# A minibinder against a Chloroflexota VOC family protein

The starting design is a 66-residue minibinder with no reliably modelled position on its target, a VOC family protein from Chloroflexota. All structures and binding outcomes here are computed predictions, not measurements.

Target sequence: MATDNTRKERPLSETEYIPDGYTAVTPYLVAEDAPGLIDFLANAFGAVERMRIPRPDGGIRHAEVVIGGDAIMLGSVALPEFKLTTAHINLYVEDVDSAYASAMGAGATSVQEPANQVYGDRGACITDPAGNTWSLSSPAEDITEEEVRSRLKALDDA

Starting design: MEKIFEVRLPNGIWLYVDLSKAKTEDEALEAFERVYEEAKENGYIENEPPDPLLYRLIRIAWRFFN

A model of the two together, with the target as the first chain:
């Protein structure tokens, strides 16, 4: 193997297939009221809007917000050939109870109130005004996969 | 047709960049730089160069318009 820590790399500019400010998986949310969804994400999760390309009709052609350092793209309902769909996103937060309360205050609908989960997380779940589901999670226990499996087996046997 | 790009700076100030007269990506970047420099001259932002991410965002806006 004569490779190659000296492997012939393309120029540095050509190695940036994930642009700065994005992740390899970057969510794209579509909402008829994209401005309203942006406001919800800001109030619920501290999202910081970083760009917006408005439509003349008051909607949004494209916008981006940042939550926890990660970008989320969004826009108003697009071309007829694209069906509107919703997302389910897990969001890690420092304090699930606080994030849940903020989301409810911003207009979310509750799916699951904050509770300790069998796998060691504290979790909650809400639906935003655009119909997306957000699971809010924070590690609460330092447990192994083996212990999680044991707990799951105990629940099944109960 | 109106080609407006809006970008939020770290200090919370929004810049509004009109790309309608730009014929190339480089011209779009220059339009952004003019708006950015005007904001510095008017005291809305500190005297420092734009964050490289801002250049990325303007290129994205350019692609949406072209």
């Amino acid at each position: 193997m004569a490779t190659d820590n000296t492997r012939k790399e393309r120029p540095l500019s050509e190695t940036e297939y994930i642009p700065d400010g994005y992740t390899a998986v970057t969510p794209y949310l579509v909402a008829e009221d994209a401005p309203g969804l942006i406001d919800f994400l800001a109030n619920a999760f501290g999202a910081v809007e970083r760009m917006r390309i408005p439509r003349p009709d008051g909607g949004i052609r494209h916008a981006e917000v940042v939550i926890g350092g990660d970008a989320i793209m969004l826009g108003s309902v697009a071309l007829p050939e694209f069906k509107l769909t919703t997302a389910h996103i897990n969001l890690y937060v420092e304090d699930v109870d606080s994030a849940y309360a903020s989301a409810m205050g911003a207009g979310a609908t509750s799916v699951q109130e904050p509770a300790n989960q069998v796998y060691g997380d504290r979790g909650a779940c809400i639906t935003d005004p655009a119909g997306n589901t957000w699971s809010l999670s924070s590690p609460a226990e330092d447990i192994t996969e083996e212990e999680v499996r044991s707990r799951l087996k105990a629940l099944d046997d109960a | 047709m109106e080609k407006i790009f809006e970008v939020r700076l770290p200090n919370g100030i929004w810049l509004y960049v009109d790309l309608s007269k730009a014929k190339t990506e480089d011209e779009a970047l220059e339009a952004f730089e003019r708006v950015y420099e005007e904001a510095k001259e008017n005291g809305y932002i500190e005297n420092e160069p734009p964050d490289p991410l801002l250049y990325r965002l303007i290129r994205i806006a350019w692609r949406f318009f072209n």

## The binder's second helix and first strand

Trial 1 changes leucine 57 to phenylalanine in the second helix, where no contacts can yet be assigned. What this does to predicted binding is strengthen it. The binder takes up a defined position, with Phe57 against target Arg50 and Met51, probably because the broad ring covers these long side chains better than leucine does. This becomes the working design.

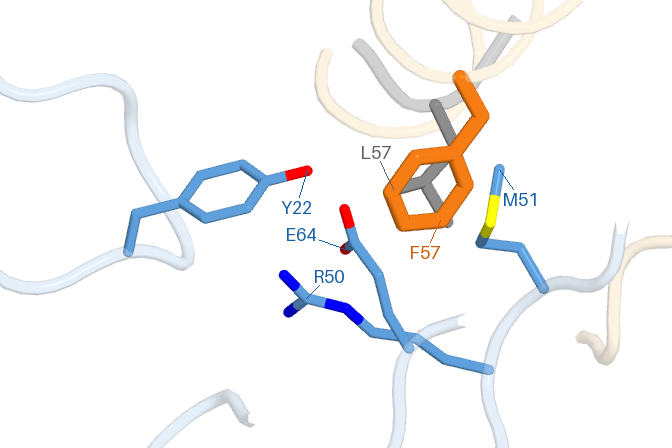
Leucine 57 to phenylalanine near target Tyr22, Arg50, Met51 and Glu64, with the old side chain gray, the new one orange and target residues blue. Here and below, any dashes link polar atoms that lie close in one sampled model; only those that persist from model to model count as bonds in the text.

Trial 2 brings two replacements, arginine 8 to glutamine and phenylalanine 57 to alanine. In the first strand, Arg8 rests on target Glu49 and Arg50 and forms a backbone hydrogen bond with the latter, while Phe57 covers target Arg50 and Met51. The pair hurts predicted binding badly, leaving no dependable placement. Losing the ring is a plausible cause, though glutamine may contribute.

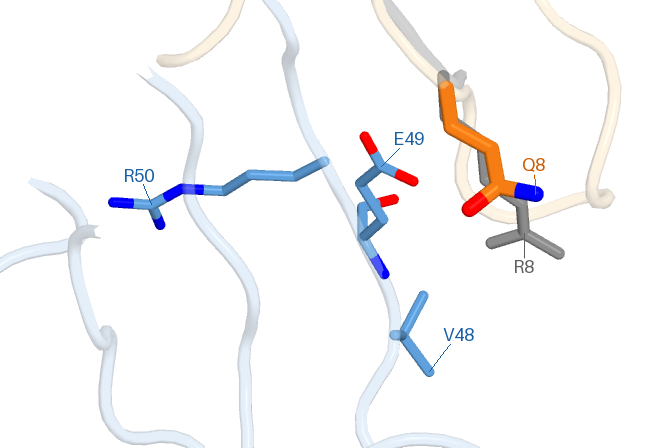
Arginine 8 to glutamine, with target Val48, Glu49 and Arg50.

Trial 3 changes glutamate 6 to proline, where the binder's backbone hydrogen-bonds to that of target Arg52. Note that this is expected to weaken the complex greatly. No clear arrangement survives. Proline lacks an amide hydrogen and bends strands, so it probably disrupts the pairing between the binder's strand and the target's.

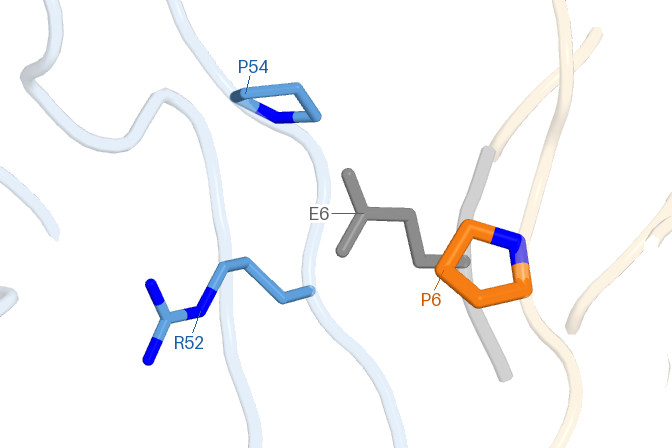
Glutamate 6 to proline, with target Arg52 and Pro54.

In trial 4, the binder is changed by phenylalanine 5 to lysine, replacing a ring that lies on target Met51. What follows in the prediction is severe impairment of binding. The binder's position becomes uncertain, likely because a charged amine is costly to bury against a nonpolar surface.

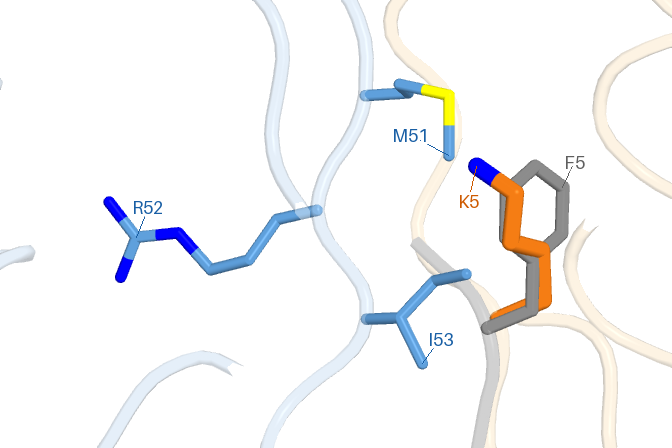
Phenylalanine 5 to lysine, with target Met51, Arg52 and Ile53.

Trial 5 combines glutamate 6 to glutamine with arginine 8 to histidine, at the residues whose backbones bond to target Arg52 and Arg50. In this variant, predicted recognition of the target is poorer, and no firm placement emerges. Both new residues can still make backbone bonds, so the side chains probably matter. Histidine may miss arginine's reach toward target Glu49, but the replacements are not tested separately.

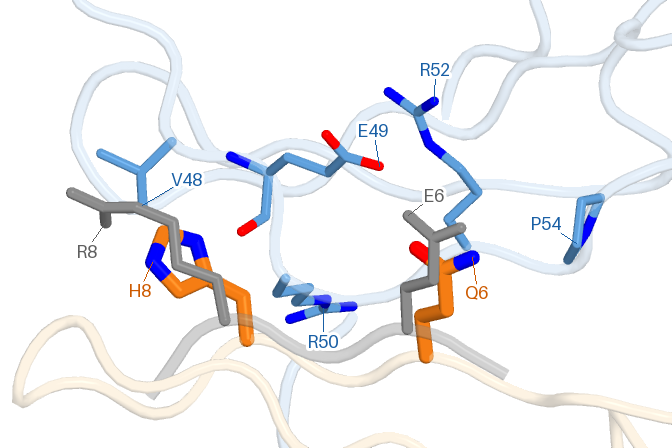
Arginine 8 to histidine and glutamate 6 to glutamine, with target Val48, Glu49, Arg50, Arg52 and Pro54.

## The ends of the binder's helix and strand

Trial 6 changes isoleucine 4 to arginine and phenylalanine 64 to tyrosine. Ile4 grazes target Ile53 and Pro54, and Phe64 lies against target Ile53, Arg61 and His62. The likely effect is that binding gets neither stronger nor weaker. Tyr64 keeps the same partners, presumably because it keeps the ring, and Arg4 only brushes target Pro54. Binder Phe5 shifts from target Met51 to Ile53, and binder Trp14 meets target Arg50. Neither replacement is kept.

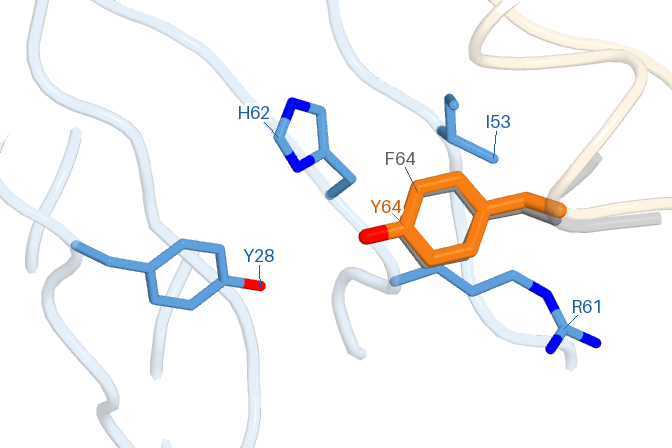
Phenylalanine 64 to tyrosine, with target Tyr28, Ile53, Arg61 and His62.

Trial 7 pairs arginine 56 to glutamate with phenylalanine 65 to methionine. Arg56 leans on target loop residues Pro19 and Tyr22, and Phe65 on target Ile53. What the pair does to computed binding is weaken it, and the docking becomes unreliable. Glutamate may suit a loop containing target Asp20 poorly, or flexible methionine may cover the isoleucine less well than a ring.

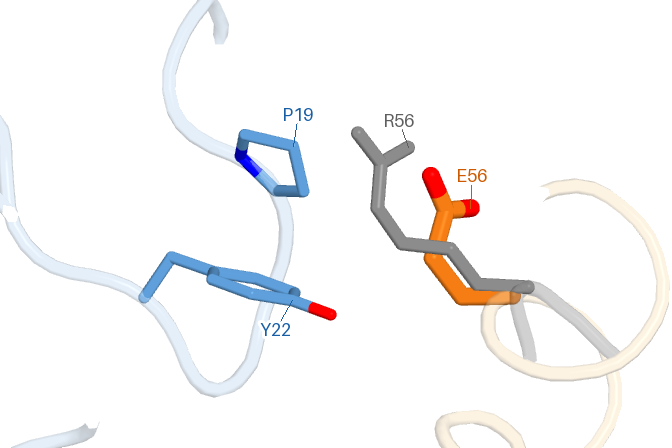
Arginine 56 to glutamate, with target Pro19 and Tyr22.

Next comes trial 8, methionine 1 to arginine with phenylalanine 57 to isoleucine. Met1 has no lasting target contact, whereas Phe57 sits on target Arg50 and Met51. The combination hurts predicted binding, and the binder has no settled position. Suspicion falls mainly on position 57, where a branched side chain may be unable to stand in for a flat ring.

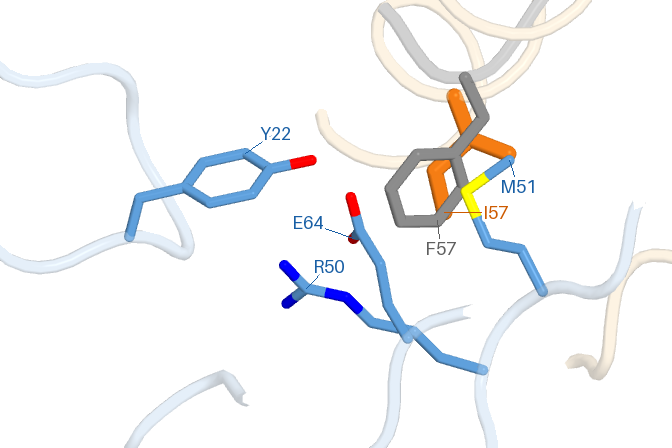
Phenylalanine 57 to isoleucine, with target Tyr22, Arg50, Met51 and Glu64.

Trial 9 changes phenylalanine 5 to tyrosine and phenylalanine 65 to alanine, residues that touch target Met51 and Ile53 respectively. Together they are expected to weaken the complex sharply. No trustworthy arrangement remains. Tyrosine may push a hydroxyl into a nonpolar patch, and alanine removes most of a packing surface, so either could be responsible.

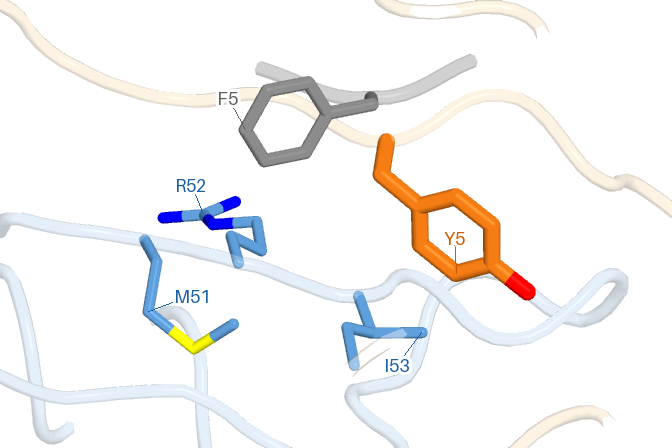
Phenylalanine 5 to tyrosine, with target Met51, Arg52 and Ile53.

## The helix beside the target's loop

In trial 10, the binder is changed by isoleucine 4 to arginine and leucine 53 to phenylalanine. Ile4 skims target Ile53 and Pro54, while binder Leu53 skims target Asp20, Tyr22 and Arg50. What follows is impaired predicted binding, with no well-defined placement. Since Arg4 is tolerated in trial 6, albeit with a different partner, crowding by the new ring is the likelier cause.

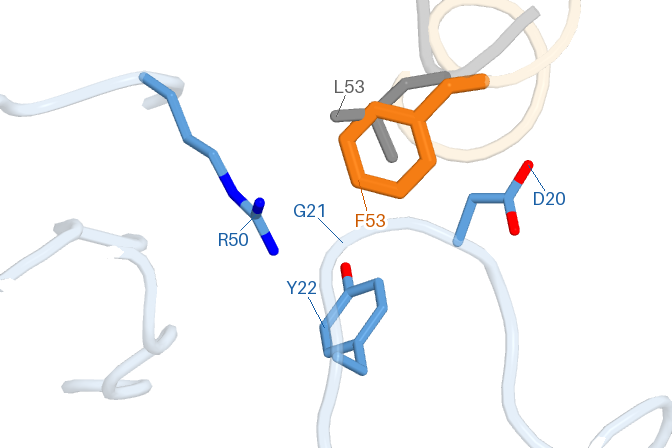
Leucine 53 to phenylalanine, with target Asp20, Gly21, Tyr22 and Arg50.

Trial 11 revisits that lightly touching residue alone, changing leucine 53 to isoleucine. In this variant, modelled recognition of the target is essentially intact. The new side chain brushes the same residues plus target Gly21, suggesting that a similarly sized aliphatic group serves about equally well. The working design keeps leucine.

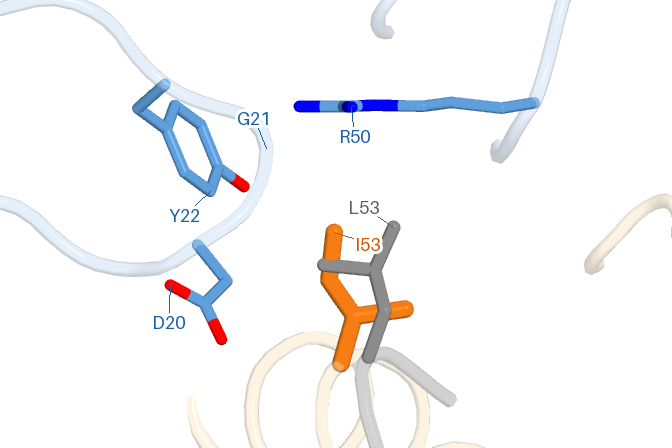
Leucine 53 to isoleucine, with target Asp20, Gly21, Tyr22 and Arg50.

## The binder's strands and helix tip

Trial 12 changes phenylalanine 5 to isoleucine and glutamate 6 to tyrosine. Phe5 lies on target Met51, and Glu6 makes the backbone bond to target Arg52. The predicted effect is that binding gets much stronger. Ile5 settles on target Ile53, while Tyr6 keeps the backbone bond and adds packing on target Pro54. Binder Trp14 now meets target Arg50 and Met51, and binder Glu33 meets target Arg7, though binder Arg8 leaves target Glu49. Isoleucine favors strands and aromatic rings sit well on proline, so both replacements could help. Both enter the working design.

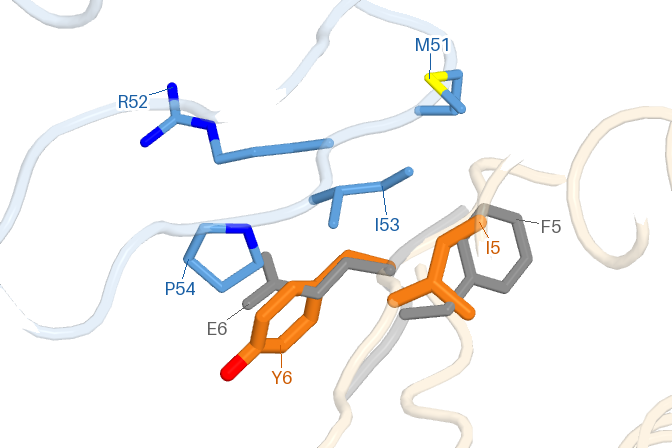
Glutamate 6 to tyrosine and phenylalanine 5 to isoleucine, with the old binder overlaid on the new pose, beside target Met51, Arg52, Ile53 and Pro54.

Trial 13 combines tyrosine 16 to lysine with phenylalanine 65 to tyrosine. Tyr16, in the second strand, makes no persistent target contact, and Phe65 now touches target Ile53 and Arg61. What the pair does to predicted binding is strengthen it. Lys16 stays off the target, Tyr65 keeps the same partners, and binder Ile4 gains packing on target Pro54. A hydroxyl may suit the arginine's surroundings, but the contacts do not clearly explain the gain. Both replacements are carried forward.

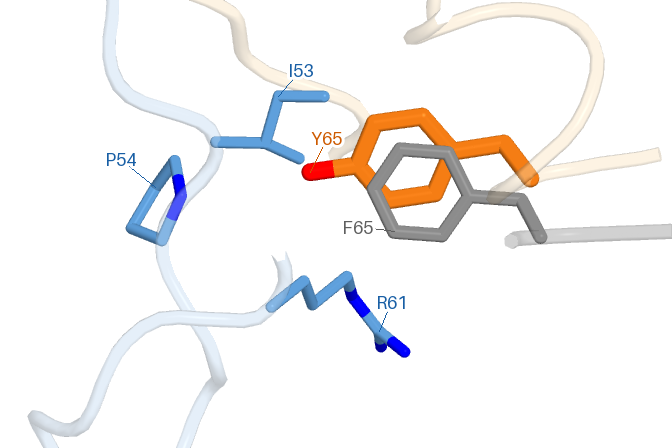
Phenylalanine 65 to tyrosine, with target Ile53, Pro54 and Arg61.

## Along the binder's helix, loop and first strand

Consider trial 14, isoleucine 58 to valine with arginine 63 to glycine, at helix positions lacking steady target contact. The pair makes little difference to predicted binding. Neither new residue engages the target, which probably explains the tolerance, even though glycine tends to destabilize helices. The working design stays as it is.

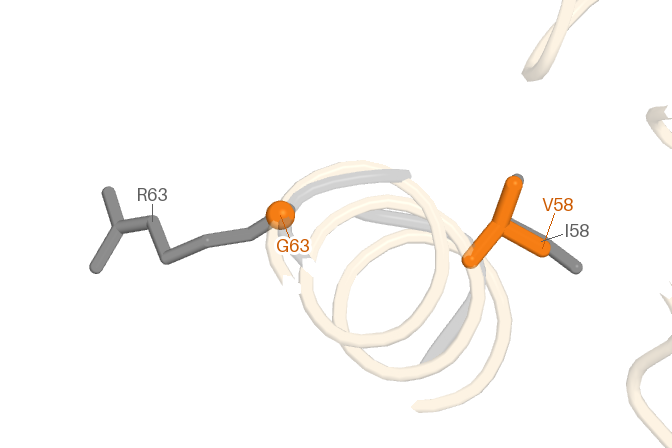
Isoleucine 58 to valine and arginine 63 to glycine, with no target residue near enough to draw.

Trial 15 changes leucine 19 to isoleucine in a loop and leucine 54 to methionine in the second helix. Neither leucine consistently touches the target. These replacements are expected to leave the complex about as strong as before. Both stay nonpolar and off the interface, and binder Arg8 loses a contact with target Val48 at little apparent cost. Neither is adopted.

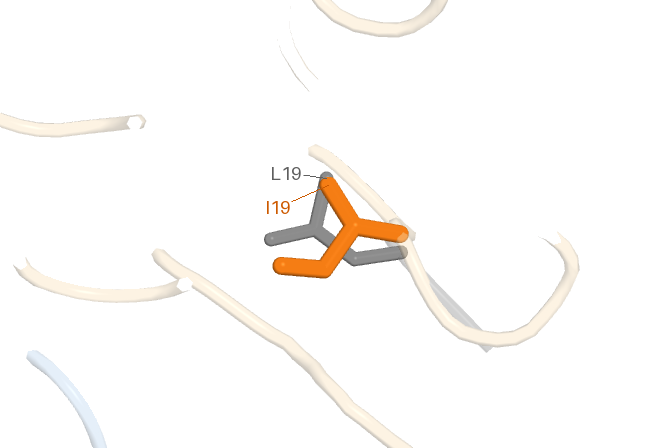
Leucine 19 to isoleucine, with no target residue near enough to draw.

In trial 16, the binder is changed by valine 7 to isoleucine and phenylalanine 57 to leucine. Val7 grazes target Arg50 and Met51, and Phe57 presses against both. What follows is a large predicted loss of binding. Ile7 still only grazes them, while Leu57 keeps Met51 but loses Arg50. Binder Ile5 gains target Met51 and binder Arg8 regains target Glu49, but binder Ile4 leaves target Pro54. Given trial 1, the missing ring is the likeliest cause, although Ile7 may contribute.

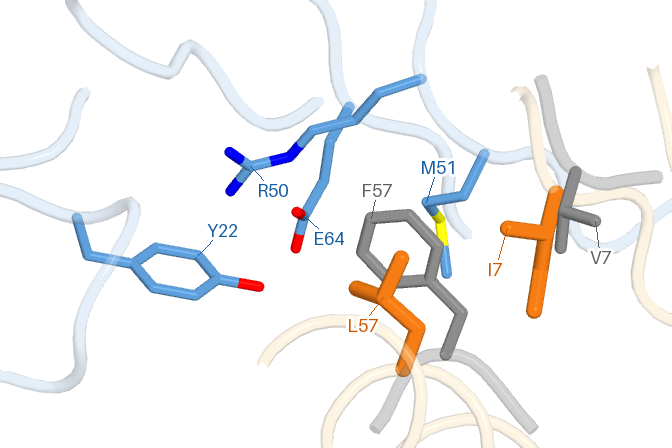
Phenylalanine 57 to leucine and valine 7 to isoleucine, with target Tyr22, Arg50, Met51 and Glu64.

## What the target asks of a binder

The best design is that of trial 13, carrying Ile5, Tyr6, Lys16, Phe57 and Tyr65. It has a confidently modelled interface and far better predicted binding than the start.

Final design: MEKIIYVRLPNGIWLKVDLSKAKTEDEALEAFERVYEEAKENGYIENEPPDPLLYRFIRIAWRFYN

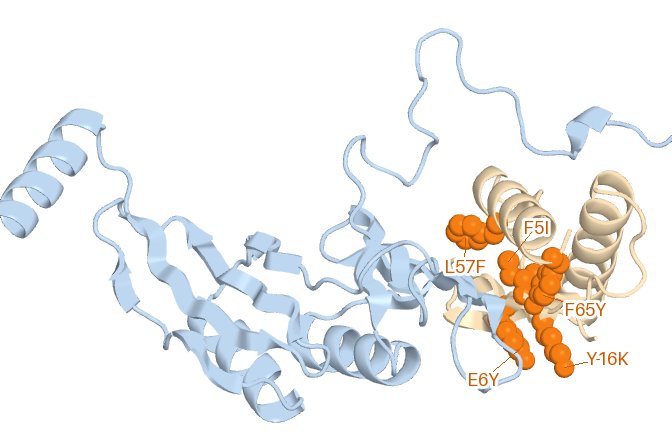
The final complex, with the target pale blue, the binder pale orange and side chains that differ from the start as orange spheres.

The predictions favor a binder strand that pairs with the target's, with the backbones of binder positions 6 and 8 bonding to target Arg52 and Arg50. Along that strand they favor nonpolar Ile5 on target Ile53 together with aromatic Tyr6 on target Pro54, and retaining Arg8 over target Val48 and Arg50. From the second strand, binder Trp14 covers target Glu49 to Met51, though it is never varied.

On the helix, the clearest preference is phenylalanine at position 57, spanning target Arg50 and Met51. Aromatic rings at binder positions 64 and 65 join Ala61 around target Ile53 and reach target His62 and Arg61, while binder Arg56 rests on target Pro19 and Tyr22.

The predictions argue against proline at binder position 6, lysine at 5 and smaller aliphatic side chains at 57. With less certainty, since these come from paired replacements, they also disfavor tyrosine at 5, glutamine or histidine at 8, a bulky ring at 53, glutamate at 56 and loss of the ring at 65.